# Side-chain edits to a nanobody against a glyoxalase-family enzyme

A glycine sits just past the end of a helix on the target, offering a partner only its backbone. The target is a catechol 2,3-dioxygenase-like lactoylglutathione lyase family enzyme from Pseudomonadota, possibly a single domain of it, and the binder is a 119-residue nanobody. All structures and binding outcomes here come from computation, not from measurement.

Target sequence: MGTHAHDTNGAIAERLASPEEICTRKRDALTKKNCFLEGNEKMFSHVMIGTNDLEKAKAFYDNLLGTLGVPPGIVDRHRIFYRTKTGTFSVTKPIDGKPATFANGGTIGFAATSPEEANAWHASGIANGGTTCEEPPGIRGMGDLKLHCAYLRDPDGNKLCAVYRVPKA

Starting nanobody: QVQLVESGGGLVQAGGTLKLSCAASGSTSGINMMAWYRQAPGKQRELVASIFGNGFKYYADSVKGRFTISKDNAENTLYLRMNSLKPEDTAVYYCKARVIEELEPVGYWGQGTQVTVSS

Predicted structure:
Amino acid sequence: MGTHAHDTNGAIAERLASPEEICTRKRDALTKKNCFLEGNEKMFSHVMIGTNDLEKAKAFYDNLLGTLGVPPGIVDRHRIFYRTKTGTFSVTKPIDGKPATFANGGTIGFAATSPEEANAWHASGIANGGTTCEEPPGIRGMGDLKLHCAYLRDPDGNKLCAVYRVPKA
Amino acid sequence: QVQLVESGGGLVQAGGTLKLSCAASGSTSGINMMAWYRQAPGKQRELVASIFGNGFKYYADSVKGRFTISKDNAENTLYLRMNSLKPEDTAVYYCKARVIEELEPVGYWGQGTQVTVSS
């Protein structure tokens, strides 16, 4: 049901308030519905990693995640929060007062919208105190499933990836 | 809403120089990245260069060392200085601005300006 409302001055967002069934959507952007779109739940609410230097981490992640369109982080005491519509990435000084460590075998993947965005993310990280790791930015996989990946370690050694899923041909 | 208007395209001989401009207007306060893309006939649109709010610049390998991206923040105008132009640089050049709207990145495009490099 991809019909747009036409002739409707003041039409707002295309909010399909379709009562197709109980909680599915349809067409009229002016109709407020009690139903919400199913399947909008995210797997993660947030991810938290450790740092030994909060100011340095903020400088690094503000620049790094800015290439992906993420606003600058919000500092709250010993933590930084990077909020998006799909979830929150967070950095903290460890609450037990011990040095932060990275998880061996751990990787945090960030979604990129194009190969170029992933490459800019990678270049920004290197310019701001990150180090490259794994293979250089490029395609992983074969056939119908191709990912453009770029890998970094942040200044505390945490492994990061920017991933673009190449559309099927 | 952001409106983008490119200018400065034209015909130039190989080895020449051009300077493109892109004036941004409208709700520009949330722009966190501006970029130049180009599209040659029969090819996909490709990134040429980007500049981010912190001043970080990224260049495609094919133009690195020859092209310079810059931005006048007071005039909200993006520039692309193209030196040592090659026939392969012939394309329609598009300006893009990325705006953060309610935690969502949204892209806006200009109409494009033609650059033609003759051999």
């Amino acid at each position: 049901m991809g019909t747009h409302a036409h002739d409707t001055n003041g039409a707002i967002a295309e909010r399909l308030a379709s009562p197709e069934e109980i909680c599915t959507r349809k067409r009229d952007a002016l109709t407020k519905k009690n139903c919400f779109l199913e399947g909008n739940e995210k797997m993660f609410s947030h991810v938290m990693i450790g740092t030994n230097d909060l100011e340095k981490a903020k400088a690094f992640y503000d620049n790094l995640l800015g290439t992906l369109g993420v606003p600058p982080g919000i500092v709250d005491r010993h933590r930084i929060f990077y909020r998006t519509k799909t979830g929150t990435f967070s950095v903290t000084k460890p609450i037990d007062g011990k040095p932060a460590t990275f998880a061996n075998g751990g990787t945090i993947g960030f979604a990129a919208t194009s190969p170029e965005e992933a490459n800019a993310w990678h270049a920004s990280g290197i310019a701001n105190g990150g180090t490259t790791c794994e293979e250089p930015p490029g395609i992983r996989g074969m056939g119908d499933l191709k990912l453009h990946c770029a890998y970094l370690r942040d200044p505390d050694g945490n492994k990061l990836c920017a991933v673009y899923r190449v559309p099927k041909a | 809403q952001v409106q983008l208007v490119e200018s400065g395209g034209g015909l130039v001989q190989a080895g020449g120089t051009l300077k493109l401009s892109c004036a941004a207007s409208g709700s520009t306060s949330g722009i966190n990245m501006m970029a130049w893309y180009r599209q040659a006939p029969g090819k996909q649109r490709e990134l040429v260069a980007s500049i981010f709010g912190n001043g970080f610049k990224y260049y495609a390998d094919s133009v690195k060392g020859r092209f310079t991206i810059s931005k006048d923040n007071a005039e909200n105008t993006l520039y692309l200085r193209m030196n040592s132009l090659k026939p392969e640089d012939t394309a329609v050049y598009y300006c893009k601005a990325r705006v953060i709207e309610e935690l969502e990145p949204v892209g806006y495009w200009g109409q494009g300006t033609q650059v033609t490099v003759s051999s």

Residues are numbered sequentially along each chain, not by an antibody scheme. The glycine is the target's Gly69, and the site also takes in helical surface around Thr67 and Ala120 and a loop bearing Lys85. Each mutant is made from the running best and compared with it. Edited residues always belong to the binder.

## 1. Asn32→Gln

Asn32, in CDR1, hydrogen-bonds to the backbone of target Gly66. Our model estimates that Asn32→Gln greatly diminishes binding. The mutant cannot be placed reliably on the target. In this setting, the extra methylene may carry the amide past its backbone partner.

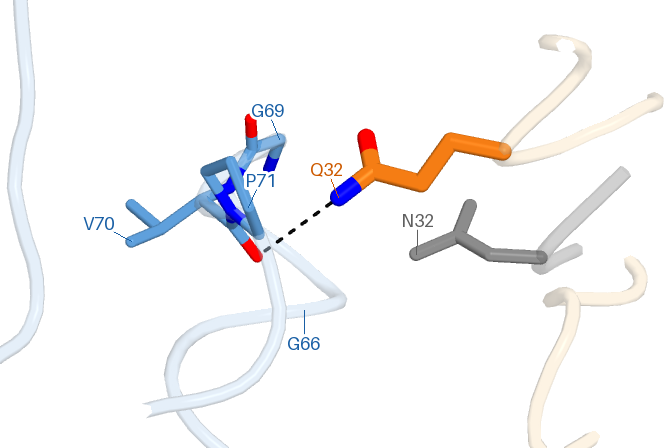
Asn32→Gln near target Gly66, Gly69, Val70 and Pro71, with the old side chain gray, the new one orange and target residues blue. Throughout, dashed lines are the polar contacts of just the one model drawn; some don't hold up in repeat predictions, and the text doesn't count them.

## 2. Arg98→Thr + Leu103→Ile

In CDR3, Arg98 forms a salt bridge with target Glu117 and hydrogen-bonds to the backbone of Gly66 and Thr67, while Leu103 rests against target Thr84. This mutant is classed as strongly affinity-reducing in the prediction. No dependable pose emerges. Threonine cannot supply the salt bridge and isoleucine branches nearer the backbone than leucine, but the effects cannot be separated.

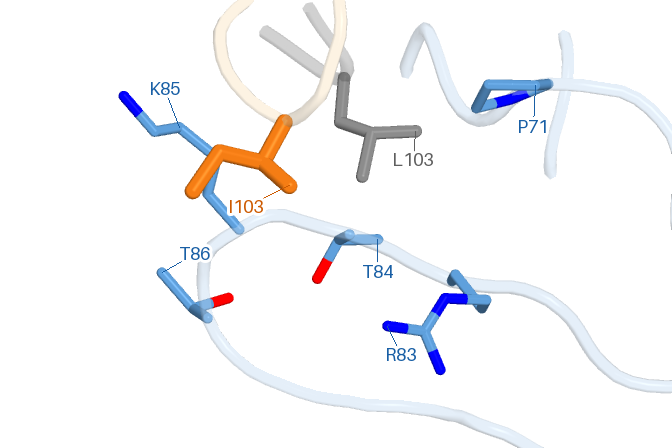
Leu103→Ile, overlaid on the earlier design's pose, near target Arg83, Thr84 and Lys85.

## 3. Ile100→Trp

Ile100, in CDR3, touches target Gly69. The Ile100→Trp substitution is predicted to enhance affinity. Tryptophan keeps that contact and extends to target Val70, Pro71 and Thr84, while binder Asn32 moves its backbone hydrogen bond from Gly66 to Gly69. The broad indole probably covers loop surface that isoleucine leaves exposed. Trp100 is carried forward.

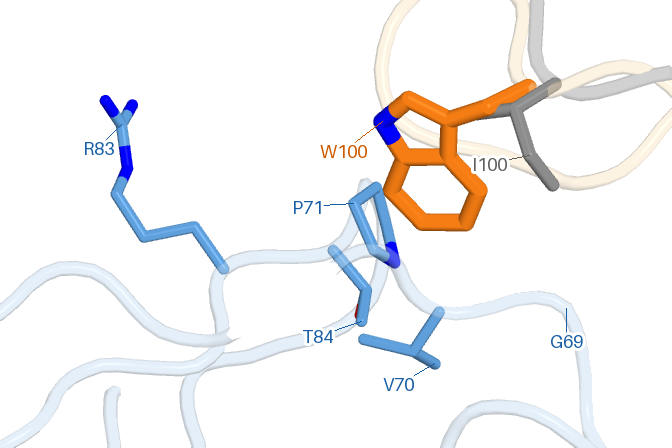
Ile100→Trp beside target Gly69, Val70, Pro71 and Thr84.

## 4. Asn32→Gln

With Trp100 present, Asn32 hydrogen-bonds to the backbone of target Gly69. Relative to the running best, Asn32→Gln makes the nanobody a poorer predicted binder. Glutamine lies against target Gly69 and Pro71 without the hydrogen bond, and binder Arg98 loses its bond to Gly66 and its contact with Gly69. The longer side chain may crowd the arginine.

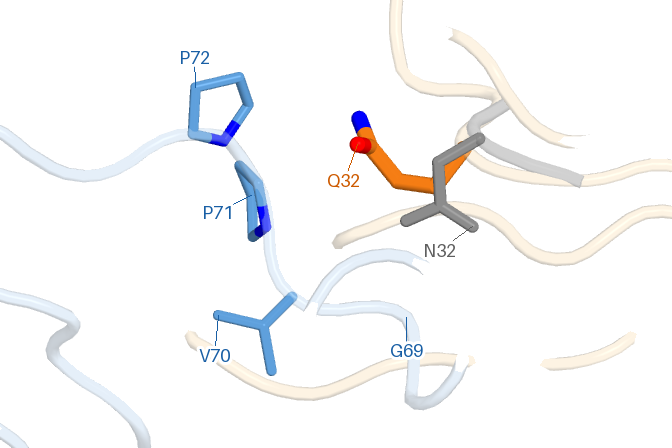
Asn32→Gln beside target Gly69, Val70, Pro71 and Pro72.

## 5. Asn32→Gly + Glu102→Gly

Asn32 bonds to the target's Gly69 backbone, and Glu102 in CDR3 only grazes target Lys85. Our model estimates that the paired edits sharply diminish binding. The mutant's placement is uncertain. Glycines remove side-chain contacts and can loosen loops, and either edit could be responsible.

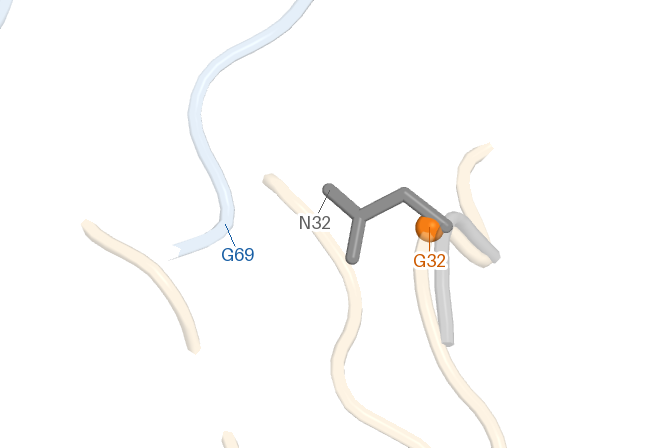
Asn32→Gly, overlaid on the earlier design's pose, near target Gly69.

## 6. Arg98→Lys

Arg98 pairs with target Glu117, touches Gly69 and hydrogen-bonds to the backbone of Gly66 and Thr67. The computed classification of Arg98→Lys is affinity-enhancing. Lysine retains only the Glu117 salt bridge, the pose shifts, and binder Asn54 comes to lie against target Asn63. The charge appears to matter more than the backbone bonds, and a slimmer cation may let the binder settle better. Lys98 is kept.

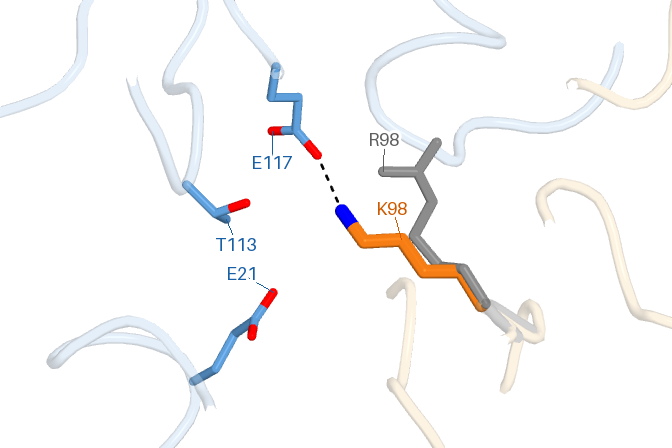
Arg98→Lys, with the old binder overlaid on the new pose, near target Thr113 and Glu117.

## 7. Leu103→Ser

Leu103 lies against target Thr84 and Lys85 and forms a main-chain hydrogen bond with Lys85. The Leu103→Ser substitution greatly reduces predicted affinity. The pose moves, yet serine keeps the same partners and the hydrogen bond, so the contacts alone do not explain the loss. A small polar side chain presumably buries less nonpolar surface.

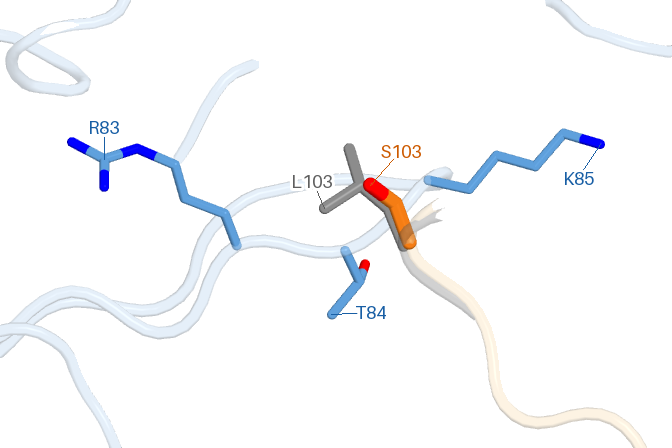
Leu103→Ser beside target Arg83, Thr84 and Lys85.

## 8. Gly107→Asp

Gly107, in CDR3, has no persistent contact with the target. Relative to the running best, Gly107→Asp gives a roughly equivalent predicted binder. Although the pose shifts, aspartate also finds no lasting partner, which may be why its charge is tolerated. The running best retains Gly107.

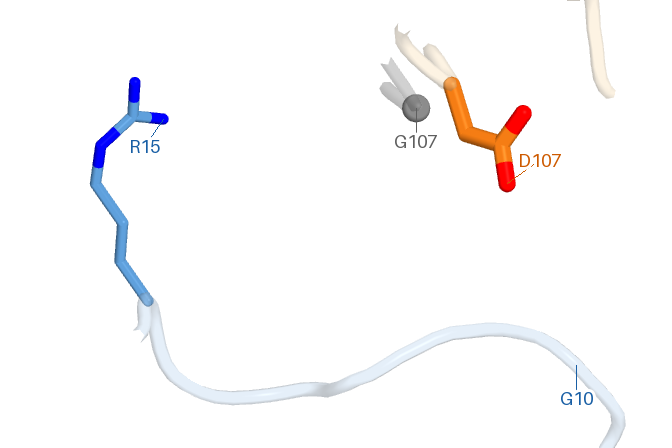
Gly107→Asp, shown with target Gly10 and Arg15.

## 9. Val106→Ala

Val106, also in CDR3, makes no sustained target contact. Our model estimates that Val106→Ala severely diminishes binding. The mutant has no reliable pose. Direct contacts offer no explanation, though valine may support the shape of CDR3.

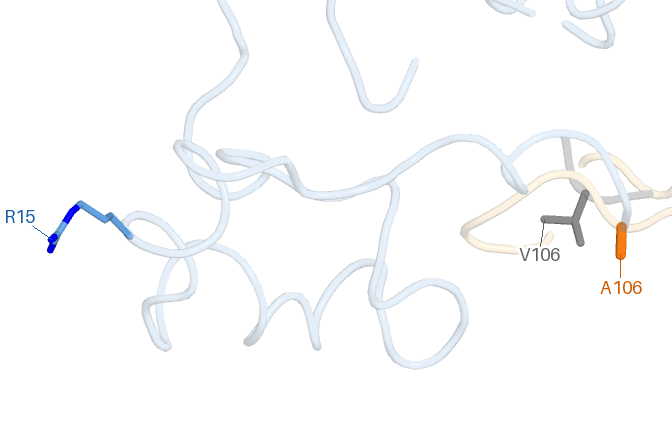
Val106→Ala, shown with target Arg15.

## 10. Asn32→Gln + Tyr58→Phe

Asn32 touches target Gly69 and bonds to its backbone, while Tyr58 in CDR2 covers target Asn119, Ala120 and Ala123. The prediction classes this mutant as affinity-enhancing. Gln32 lies against Gly69 and Pro71, and Phe58 keeps the tyrosine's partners. The pose shifts, and binder Lys98 gains a hydrogen bond to target Thr113.

Phenylalanine may suit the alanine-rich surface, and glutamine may fit better alongside Lys98 than it does alongside arginine. Neither edit is tested alone in this background, so neither can take the credit. Both are carried forward.

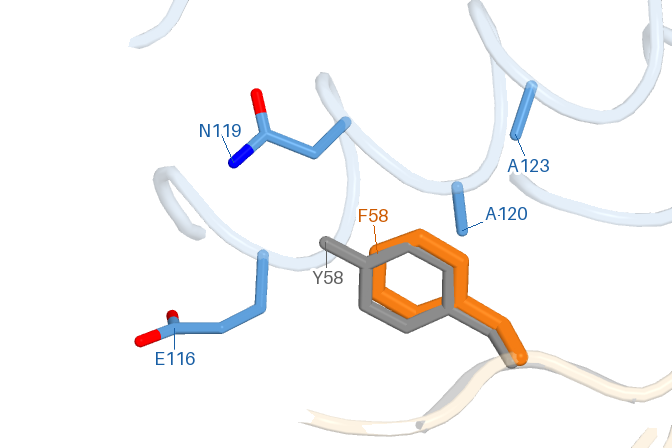
Tyr58→Phe beside target Glu116, Asn119, Ala120 and Ala123.

## 11. Glu104→Thr

Glu104, in CDR3, lies along target Lys85 and forms a salt bridge with it. The Glu104→Thr substitution is expected to reduce affinity substantially. Threonine only brushes the lysine. Being short and neutral, it probably lacks both the reach and the charge that this partner calls for.

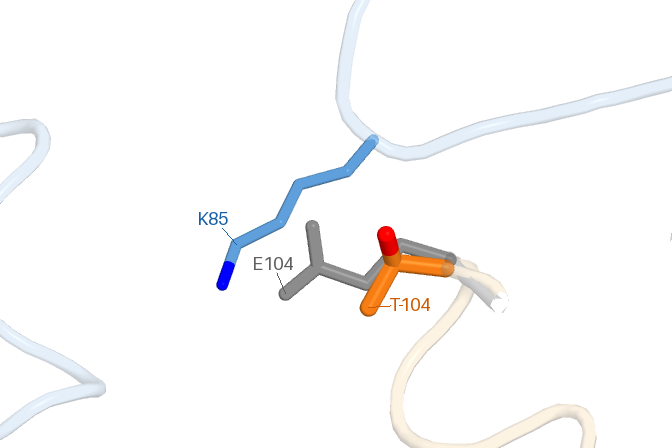
Glu104→Thr beside target Lys85.

## 12. Phe52→Gln

Phe52, in CDR2, sits against target Thr67 and Ala120. Relative to the running best, Phe52→Gln makes a much poorer predicted binder. In a shifted pose, glutamine bonds to the target's Asp62 backbone and touches Asn63 and Gly66, and binder Lys98 meets Gly69. However, binder Asn54, Phe56 and Phe58 lose packing against Asn63, Ala123 and Asn119, respectively. The ring seems to seat CDR2 across the helices in a way that a new hydrogen bond cannot replace.

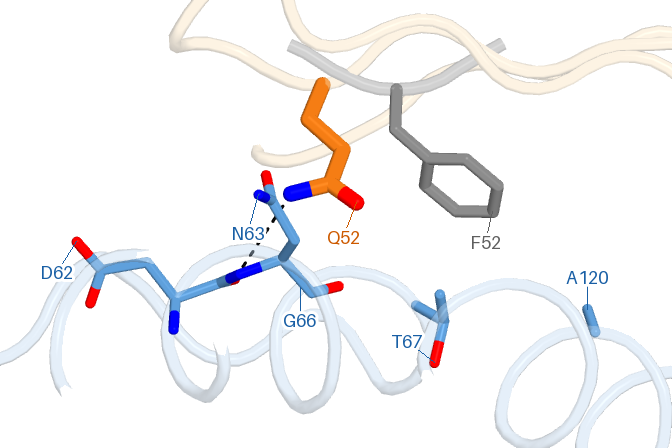
Phe52→Gln among target Asp62, Asn63, Gly66, Thr67 and Ala120.

## 13. Phe58→Lys

Phe58 covers target Asn119, Ala120 and Ala123. Our model estimates that Phe58→Lys greatly diminishes binding. No trustworthy pose is found. Both tyrosine and phenylalanine are accommodated here, suggesting that this uncharged patch prefers a flat ring to a flexible cation.

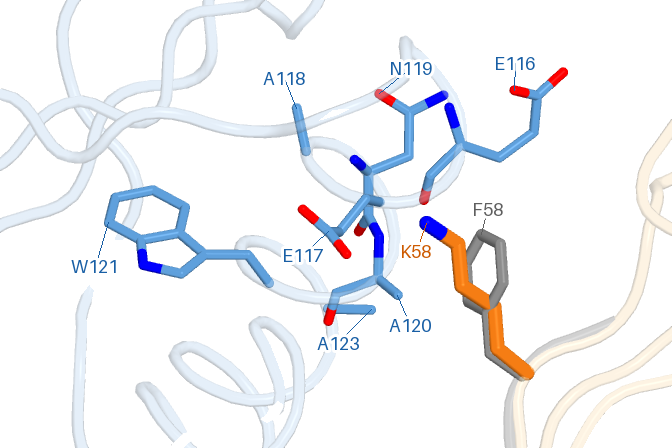
Phe58→Lys, overlaid on the earlier design's pose, near target Glu116, Asn119, Ala120 and Ala123.

## 14. Phe56→Arg

Phe56, in CDR2, rests on target Ala123 and Ser124. The computed classification of Phe56→Arg is strongly affinity-reducing. The binder's position becomes uncertain. These small, neutral target residues likely make a good bed for a ring but offer no countercharge for arginine.

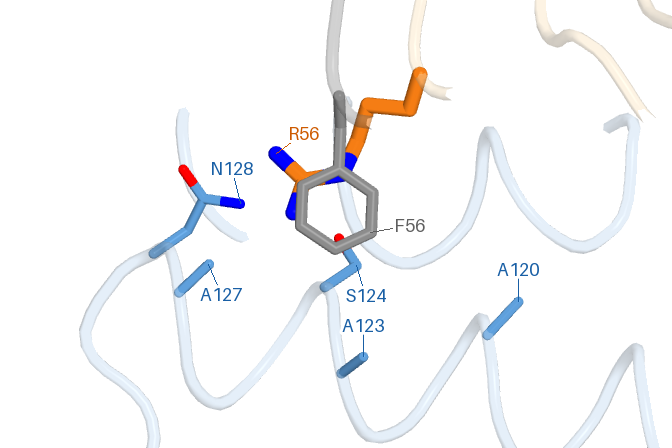
Phe56→Arg near target Ala120, Ala123, Ser124 and Ala127.

## 15. Gly30→Ser + Trp100→Val

Gly30 in CDR1 has no lasting target contact, whereas Trp100 spans target Gly69, Val70, Pro71 and Thr84. Together, the substitutions are predicted to reduce affinity sharply. The model cannot settle on a pose. Losing the indole is a plausible cause, given mutant 3, but serine could also disturb CDR1.

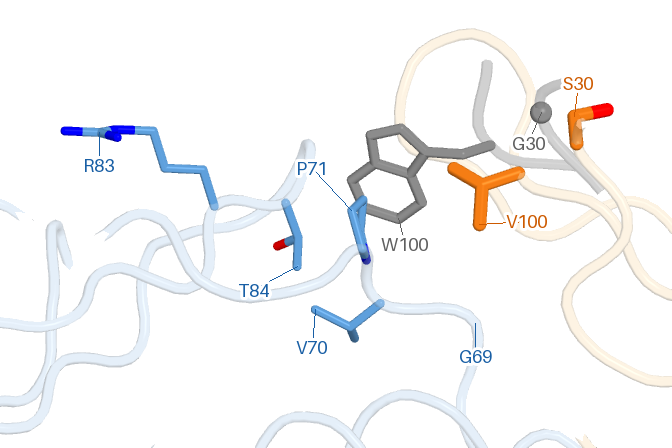
Trp100→Val, from the mutant also carrying Gly30→Ser, near target Gly69, Val70, Pro71 and Thr84.

## 16. Asn54→Thr

Asn54, in CDR2, touches and hydrogen-bonds to target Asn63. Relative to the running best, Asn54→Thr makes a better predicted binder. Threonine preserves both interactions, and binder Phe56 now reaches target Ala127. The compact, branched side chain may adjust the loop so that the ring lies further along its helix. Thr54 is kept.

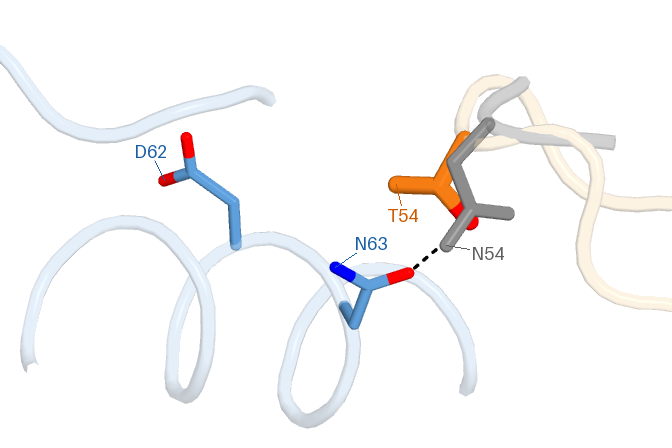
Asn54→Thr beside target Asp62 and Asn63.

## The resulting design

Mutant 16 is the best overall, carrying Asn32→Gln + Asn54→Thr + Tyr58→Phe + Arg98→Lys + Ile100→Trp. Its interface is modelled with confidence, and its predicted binding is far better than that of the starting nanobody.

Final sequence: QVQLVESGGGLVQAGGTLKLSCAASGSTSGIQMMAWYRQAPGKQRELVASIFGTGFKFYADSVKGRFTISKDNAENTLYLRMNSLKPEDTAVYYCKAKVWEELEPVGYWGQGTQVTVSS

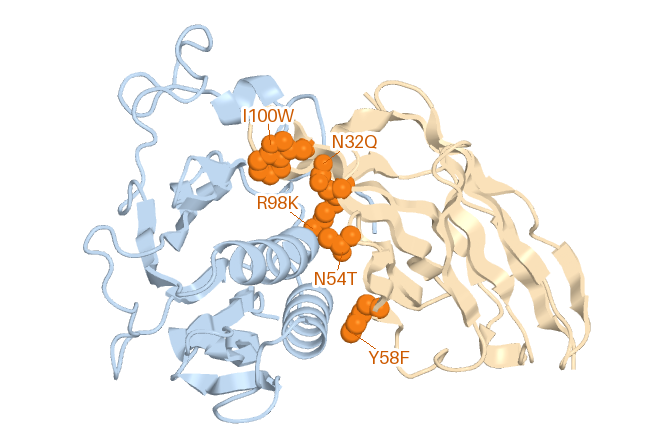
The final complex, with the target pale blue, the binder pale orange and side chains that differ from the start as orange spheres.

## What the target wants from a binder

The predictions favor aromatic rings over the target's small helical residues: binder Phe52 on Thr67 and Ala120, Phe56 on Ala123, Ser124 and Ala127, and Phe58 on Asn119, Ala120 and Ala123. Beside them, they favor a compact hydrogen-bonding threonine at binder position 54, facing target Asn63.

In CDR3, they favor a broad tryptophan at 100 over the target's Gly69 loop and a nonpolar leucine at 103 against Thr84 and Lys85. Complementary charges complete the interface, with binder Lys98 opposite target Glu117 and binder Glu104 opposite target Lys85. Glutamine at binder position 32 depends on context, appearing in an improved design only with Lys98 and Phe58.

The predictions disfavor polar or charged replacements for the CDR2 rings, removal of the acid at 104, and shrinking Leu103 or Val106, even though the valine makes no steady contact with the target.